Side-chain swaps in a nanobody designed against a Caldilineaceae carrier domain-containing protein

Target, a carrier domain-containing protein from a Caldilineaceae bacterium: MATKDEISQVVLTTLAEKLDEWTIDHGELTLQTRLINELGLSSIDVVHVLMSINMQLNERLQYGNFMVTEQHKDDVPVEAIVDYIVTSLNEGEDAFLAA

Starting nanobody: QVQLVESGGGLVQPGGSLRLSCAASGSISRVYERGWYRQAPGKQRELVAHITSDGNTRYADSVKGRFTISRDNAKNTVYLQMNSLKPEDTAVYYCNEFSGEPGAPFPNVDGFTESWGQGTQVTVSS

Backbone model:
């Protein structure tokens, strides 16, 4: 069973690695870090991060439901990504279709 | 299916200039980003510059003011003009393309592809 702490560590580590590769200076990353307003990431940058997380987890998670439900013009906190992944691994993506 | 071929690398003295070219062929997808990364021995690969489909550019701080990315969409080619070269610029330079499959809904991660060229060596040495 995937825990929030384990997934948080993977997500935060993967994000830091992508930011370093992109040579984007950043402070300490937390679950409250805002991807767009604080880190300046584009929607395409977010896709890159999600692809990298799948590779690190050795998973093929589908983020379509996340991107639709969490896509808004303001921002995306890291915790939203973590919570989506934890739910998907433990309960399956069907948990997001029962709206 | 997308083939990326770099050219223009070589040996140059500090302060010199090189122009890298990357020609793409076989692309049948929507191109979102094209750019250049580099990797020196023992170091992590890093972004040098990229250009988005709408013309926005991003540069690594270490190359700002010295390098310029540009594109020729008619030739499916992206260029990196490198001026005022320093020994620290020595690396293998890789062309990169980020694209989506035809008909894939944005932003479905399964519908995206990142393509890499084979790399071209740039050596800046006296």
């Amino acid at each position: 069973m995937a825990t929030k702490d384990e997934i948080s560590q993977v997500v935060l580590t993967t994000l830091a690695e992508k930011l370093d590769e992109w040579t984007i200076d950043h402070g300490e990353l937390t679950l409250q870090t805002r991807l767009i307003n604080e880190l300046g990431l584009s929607s395409i940058d977010v896709v890159h991060v999600l692809m990298s997380i799948n590779m690190q987890l050795n998973e093929r998670l589908q983020y379509g439901n996340f991107m639709v439900t969490e896509q808004h013009k303001d921002d995306v906190p890291v915790e939203a990504i973590v919570d989506y992944i934890v739910t998907s691994l433990n309960e399956g993506e069907d948990a997001f279709l029962a709206a | 299916q997308v083939q990326l071929v770099e050219s223009g690398g070589g040996l140059v003295q500090p302060g010199g200039s090189l122009r890298l070219s990357c020609a793409a062929s076989g692309s049948i997808s929507r191109v979102y980003e094209r750019g250049w990364y580099r990797q020196a021995p023992g170091k992590q690969r890093e972004l040098v510059a990229h250009i988005t489909s709408d013309g926005n550019t991003r540069y690594a701080d270490s190359v700002k003011g010295r390098f310029t990315i540009s594109r020729d969409n008619a030739k499916n080619t992206v260029y990196l003009q490198m001026n005022s070269l320093k020994p620290e610029d020595t690396a293998v330079y890789y062309c990169n393309e980020f694209s989506g499959e035809p008909g894939a809904p944005f932003p479905n991660v399964d519908g995206f592809t990142e393509s890499w060229g084979q790399g071209t060596q740039v050596t800046v040495s006296s």

The site was largely helical. The binder's third complementarity-determining loop (CDR3) covered a hydrophobic patch around target Ile44, Val47, Leu50 and Met51, with CDR1 also reaching Ile44, while the framework met target Glu21 and Trp22. Residues are numbered sequentially along each chain, not by an antibody scheme.

All structures and changes in binding were computed, not measured. Each mutant was made from, and compared with, the best design so far, called the parent.

1. Pro107Gly/Asp110Pro sent predicted binding sharply downward. In the parent, Pro107 rested on target Met67, and Asp110 formed a salt bridge with target Arg60 and a hydrogen bond with target Gln62. The mutant could not be placed reliably, and neither swap could be blamed alone.

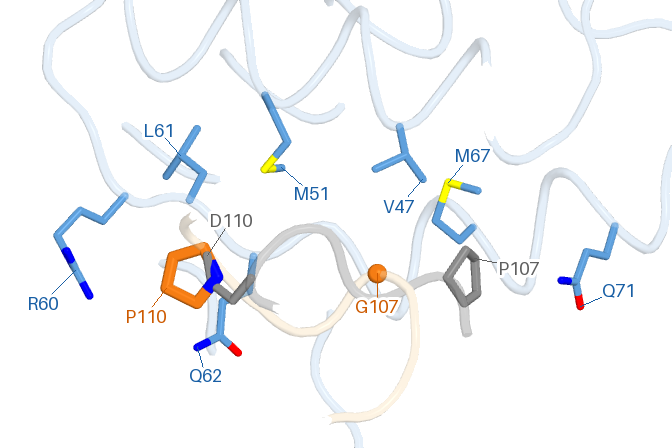
Pro107Gly/Asp110Pro, with old side chains gray, new ones orange and target residues, including Arg60, Gln62 and Met67, blue. The close-ups each come from a single predicted structure, whose polar contacts are dashed; the text goes by what most predictions agree on, which may be fewer bonds.

2. The Phe98Leu swap seemed to hurt predicted binding. The aromatic ring had spanned target Ile44, Val47, His48 and Met51, whereas the smaller leucine reached only His48. Binder Glu33 also lost its hydrogen bond to that histidine, and Pro107 left target Met67. Reduced coverage probably explained the decline.

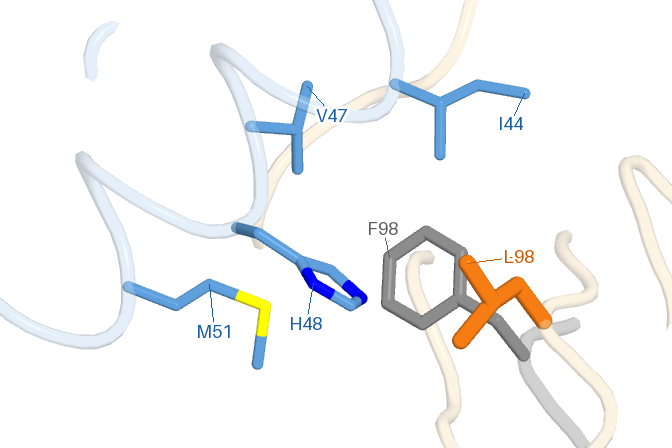
Phe98Leu beside target Ile44, Val47, His48 and Met51.

3. With Phe98Leu/Glu114His in place, the binder was predicted to fall far short of the parent. Glu114 had only grazed target His48, yet no dependable complex emerged. Since Phe98Leu alone had cost less, the new histidine apparently added to the damage.

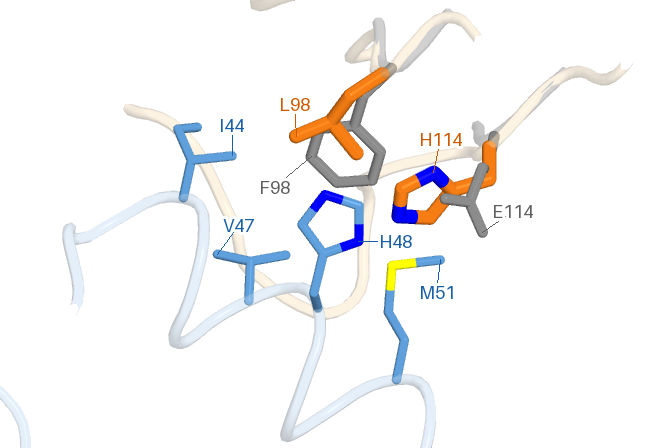
Phe98Leu/Glu114His laid onto the parent's pose, with target Ile44, Val47, His48 and Met51.

4. The next change was Phe106Val/Val109Ser, and the computed outcome was a decline. Phe106 had lain against target Ser43 and Ile44; valine merely brushed target Val68. Val109 had nestled among target Val47, Leu50, Met51 and Tyr63; polar serine kept only Tyr63. Either loss of nonpolar contact could have been responsible.

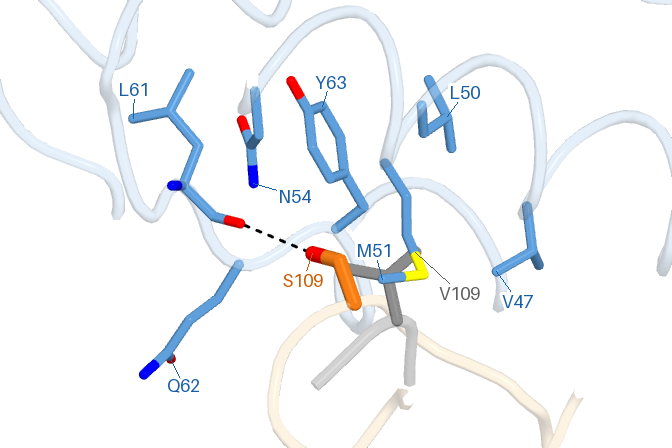
Val109Ser among target Val47, Leu50, Met51 and Tyr63.

5. Predicted binding for the Glu101Pro mutant was much stronger than for the parent, which it replaced. Neither residue touched the target consistently, and binder Asp110 lost its hydrogen bond to target Gln62, so contacts did not explain the gain. Proline restricts the backbone and may have steadied a useful CDR3 shape.

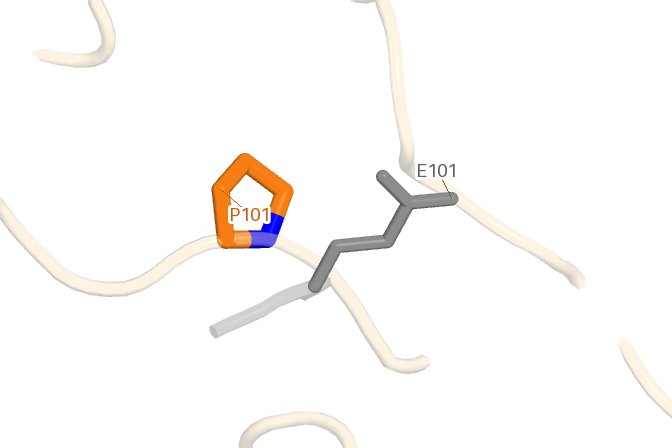
Glu101Pro, with no target residue near enough to draw.

6. Phe98Asn/Phe112Met moved modelled binding steeply downward. Both rings had covered target Val47 and Met51, with Phe98 also reaching Ile44 and His48. A polar amide and a flexible methionine presumably made a poor replacement for that surface, and the mutant found no convincing fit.

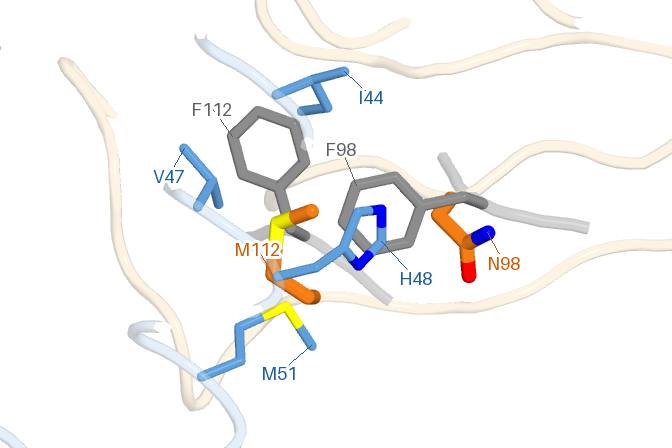
Phe98Asn/Phe112Met near target Ile44, Val47, His48 and Met51.

7. The Pro107Gly swap appeared to hurt predicted binding badly. Proline had only skimmed target Gly64, and glycine gained a backbone hydrogen bond there. However, binder Val109 lost both its packing and its backbone hydrogen bond with target Gln62, suggesting that proline's rigidity had positioned the neighboring residues.

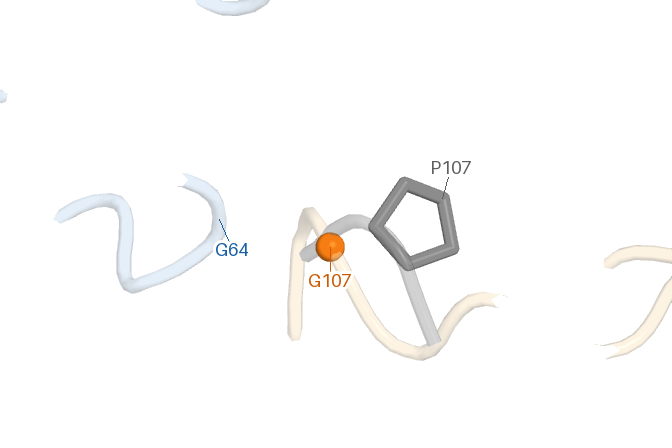
Pro107Gly next to target Gly64.

8. Carrying Tyr32Ser/Arg58Ile, the binder was expected to underperform the parent by a wide margin. Tyr32 in CDR1 had leaned on target Ile44, while Arg58 in CDR2 lightly touched target Trp22, Ile24 and Asp45. Losing the ring or the charge could have mattered, but the mutant's placement was too uncertain to tell.

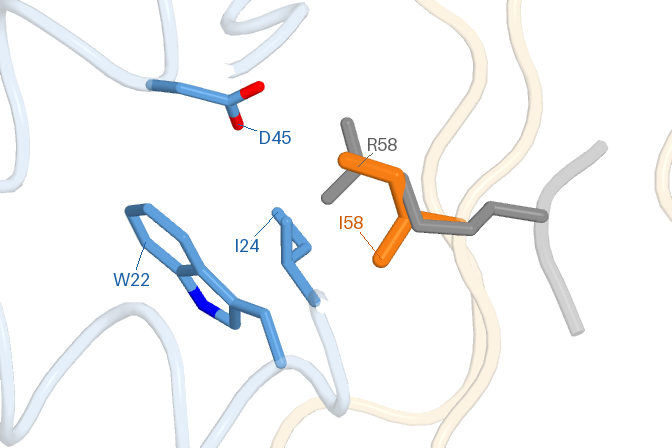
Arg58Ile near target Trp22, Ile24 and Asp45.

9. The binder received Pro105Thr/Pro107Glu, and the predicted result was a large decline. Position 105 made no lasting contact before or after. Glu107 reached target Val68, and binder Glu114 gained a hydrogen bond to target His48. Against this, Tyr32 left target Ile44, and hydrogen bonds from binder Glu33 to target His48 and binder Gln44 to the target Glu17 backbone disappeared. Removing the prolines may have loosened the loop.

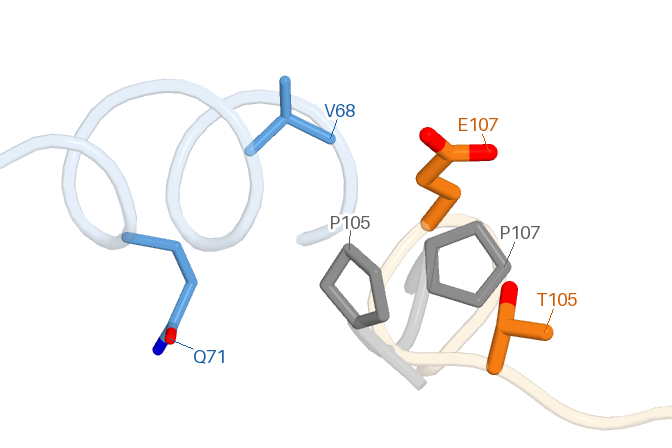
Pro105Thr/Pro107Glu with target Val68 and Gln71.

10. Computed binding for Phe106Thr was far weaker than for the parent. Phenylalanine had covered target Ser43, Ile44, Val47 and Met67; threonine, probably too short and polar, held none of them. Binder Tyr32, Glu33 and Gln44 lost the same contacts as in the preceding mutant.

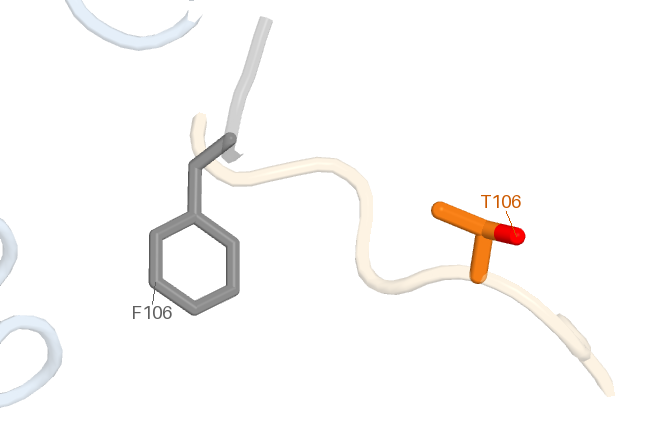
Phe106Thr, with the parent laid onto the new pose and no target residue near enough to draw.

11. For Asn108Leu/Val109Leu, the predicted direction of binding was sharply downward. Asn108 had rested on target Gln62, while Val109 bonded to that residue's backbone and fitted against the hydrophobic patch. No trustworthy complex resulted. Leucine may have been too bulky at 109, though neither swap was tested alone.

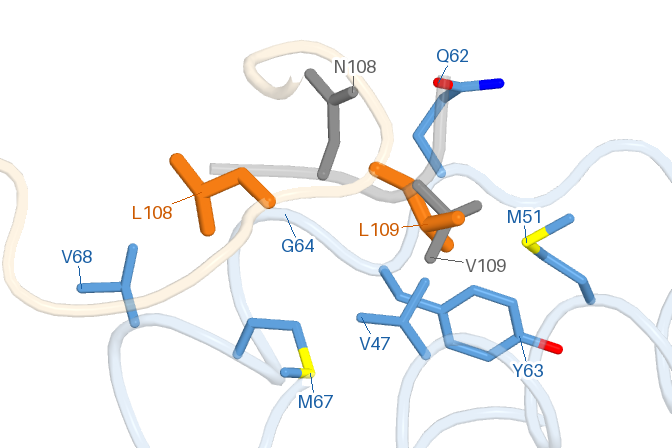
Asn108Leu/Val109Leu near target Val47, Met51, Gln62 and Tyr63.

12. The Asp110Pro swap seemed to do great harm to modelled binding. Aspartate had contacted target Gln62, and proline added target Arg60 and Leu61. Yet binder Tyr32 lost target Ile44, and binder Gln44 lost its bond to target Glu17. Broader local contact apparently came at the expense of the fit elsewhere.

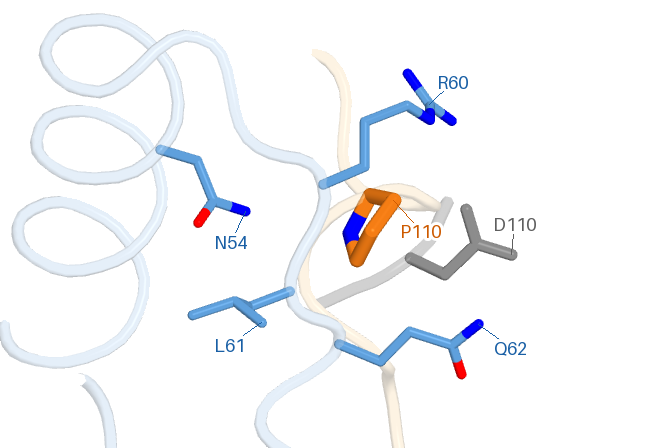
Asp110Pro beside target Asn54, Arg60, Leu61 and Gln62.

13. With Phe106Trp in place, the binder trailed the parent badly in predicted binding. Tryptophan kept target Ser43, Val47 and Met67 but lost Ile44, and the binder shifted, perhaps to accommodate the larger ring. Binder Thr52 and Asn108 gained interactions with target Ile44 and Gln62, respectively, while binder Tyr32, Tyr37 and Gln44 lost theirs with target Ile44, Glu21 and Glu17.

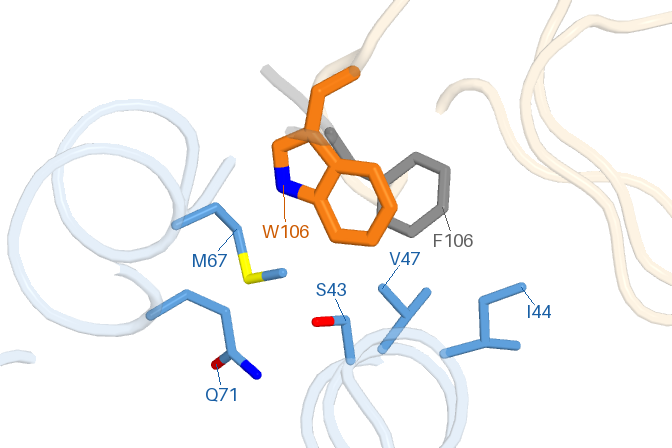
Phe106Trp among target Ser43, Ile44, Val47 and Met67.

14. Phe98Leu/Asp110Pro was introduced, and the predicted outcome was an improvement, making this the parent. Leu98 kept only target His48, and Pro110 stayed against target Gln62. Binder Pro107 now met target Ile44, while Phe112 gained packing and Glu114 a hydrogen bond with target His48. These gains may have outweighed Glu33's loss of target Ile44 and His48 and Gln44's loss of target Glu17. Each swap had hurt alone, suggesting cooperation, although Phe98Leu had been tested singly only before Pro101 was present.

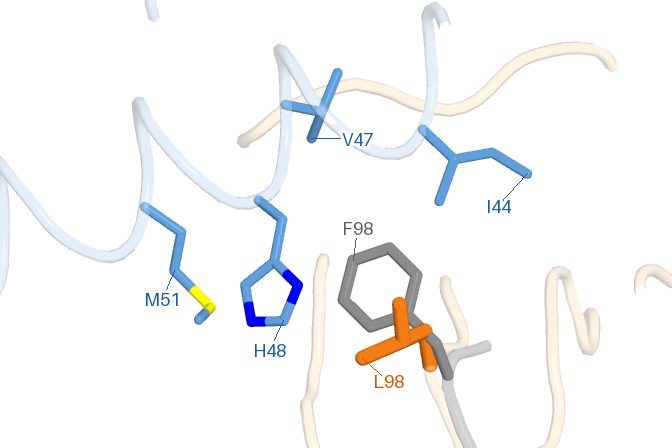
Phe98Leu with target Ile44, Val47, His48 and Met51.

15. Expected binding strength for Phe112Leu was much lower than for the parent. The ring had bridged target Val47, His48 and Met51, whereas leucine retained only Met51. With position 98 already smaller, this stretch of helix probably depended on Phe112 for cover.

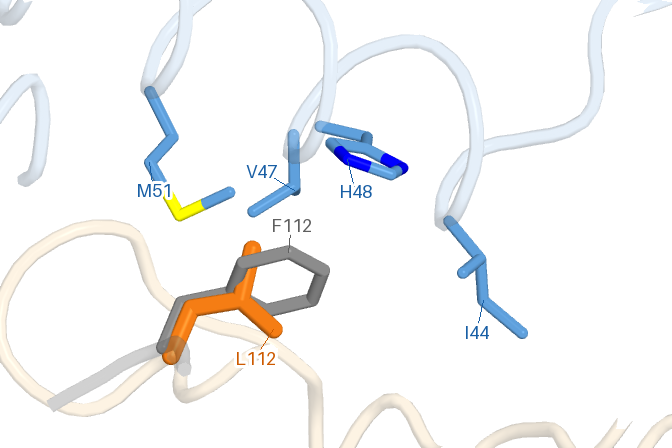
Phe112Leu beside target Ile44, Val47, His48 and Met51.

16. Arg58Asn/Pro110Asn drove predicted binding far downward. Arg58 had hydrogen-bonded to the backbone of target Trp22 and lain against target Ile24, while Pro110 met target Gln62. Asparagine offers neither arginine's reach nor proline's rigidity, but without a reliable complex the cause remained open.

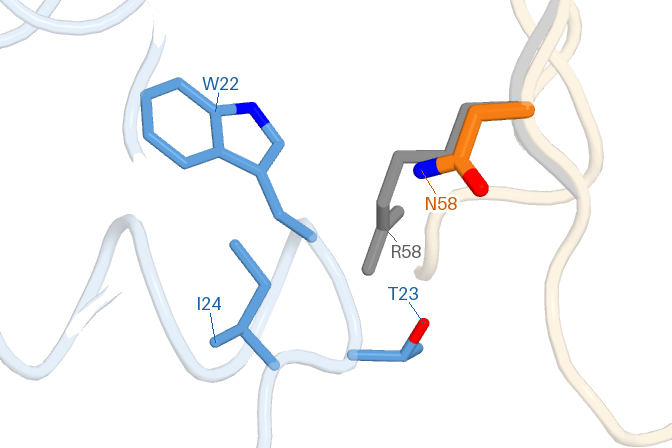
Arg58Asn laid onto the parent's pose, near target Trp22, Thr23 and Ile24.

17. The Pro107Ile swap appeared to weaken computed binding severely. Proline had sat on target Ile44 and Val47; isoleucine scarcely reached target Ser43, and the binder adopted a different pose. Hydrophobicity alone seemed insufficient, again pointing to proline's control of loop shape.

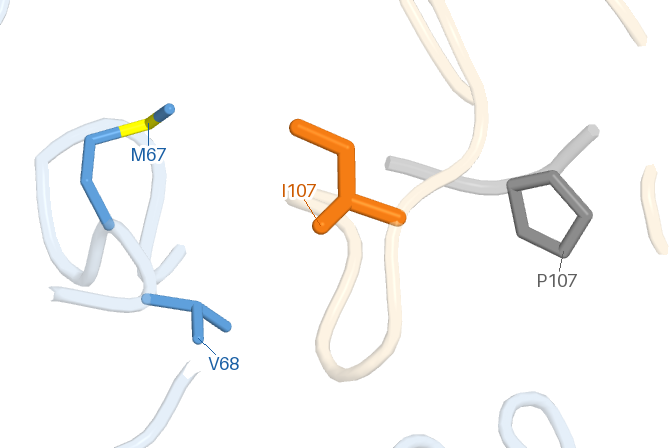
Pro107Ile, with the parent laid onto the new pose, near target Met67 and Val68.

18. With Glu33Gln/Phe112Ile, the binder was predicted to perform far below the parent. Glutamine removed a negative charge near target Asp45, but isoleucine lost target His48 while keeping Val47 and Met51. Binder Phe106 gained target Ser43, and Tyr32 lost target Ile44. The Phe112Leu result made the missing ring a plausible cause, though glutamine's own effect was unknown.

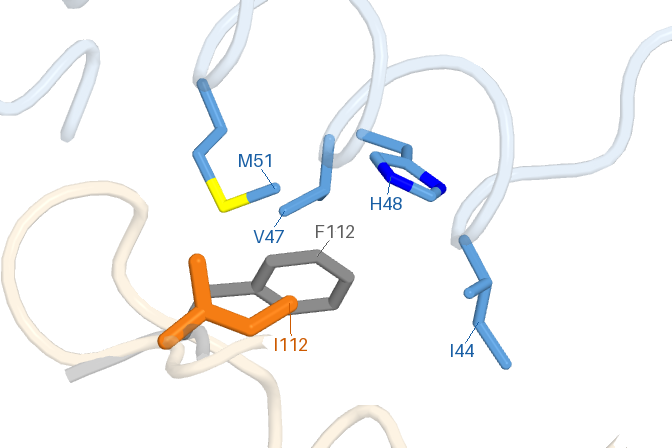
Phe112Ile beside target Ile44, Val47, His48 and Met51.

The best design, Phe98Leu/Glu101Pro/Asp110Pro, had a confidently modelled interface and was predicted to bind far better than the starting nanobody.

Final sequence: QVQLVESGGGLVQPGGSLRLSCAASGSISRVYERGWYRQAPGKQRELVAHITSDGNTRYADSVKGRFTISRDNAKNTVYLQMNSLKPEDTAVYYCNELSGPPGAPFPNVPGFTESWGQGTQVTVSS

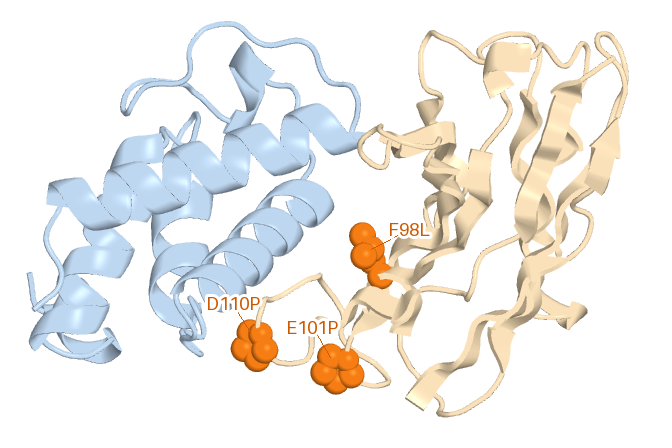
The final complex, with the target pale blue, the binder pale orange and the Phe98Leu/Glu101Pro/Asp110Pro side chains as orange spheres.

The predictions favored a proline-rich CDR3 laid across the target's hydrophobic patch. Binder Tyr32 and Pro107 covered target Ile44, aromatic Phe112 spanned target Val47, His48 and Met51, and compact Val109 met target Leu50, Gln62 and Tyr63. Leu98 packed against target His48, and Glu114 hydrogen-bonded to it. Binder Tyr37, Arg45, Glu46, Leu47 and Arg58 held the target from Glu21 to Ile24, with Arg45 supplying a salt bridge, although only Arg58 among them was varied.

The predictions also favored proline at 101 and 107, and phenylalanine over smaller or larger residues at 106, although that ring was not among the final design's main contacts. Leu98 and Pro110 were favored as a pair in the presence of Pro101. The changes to avoid were replacing Pro107, trading the Phe112 ring for an aliphatic chain and, less certainly, making position 109 polar or bulkier or pulling Tyr32 away from target Ile44.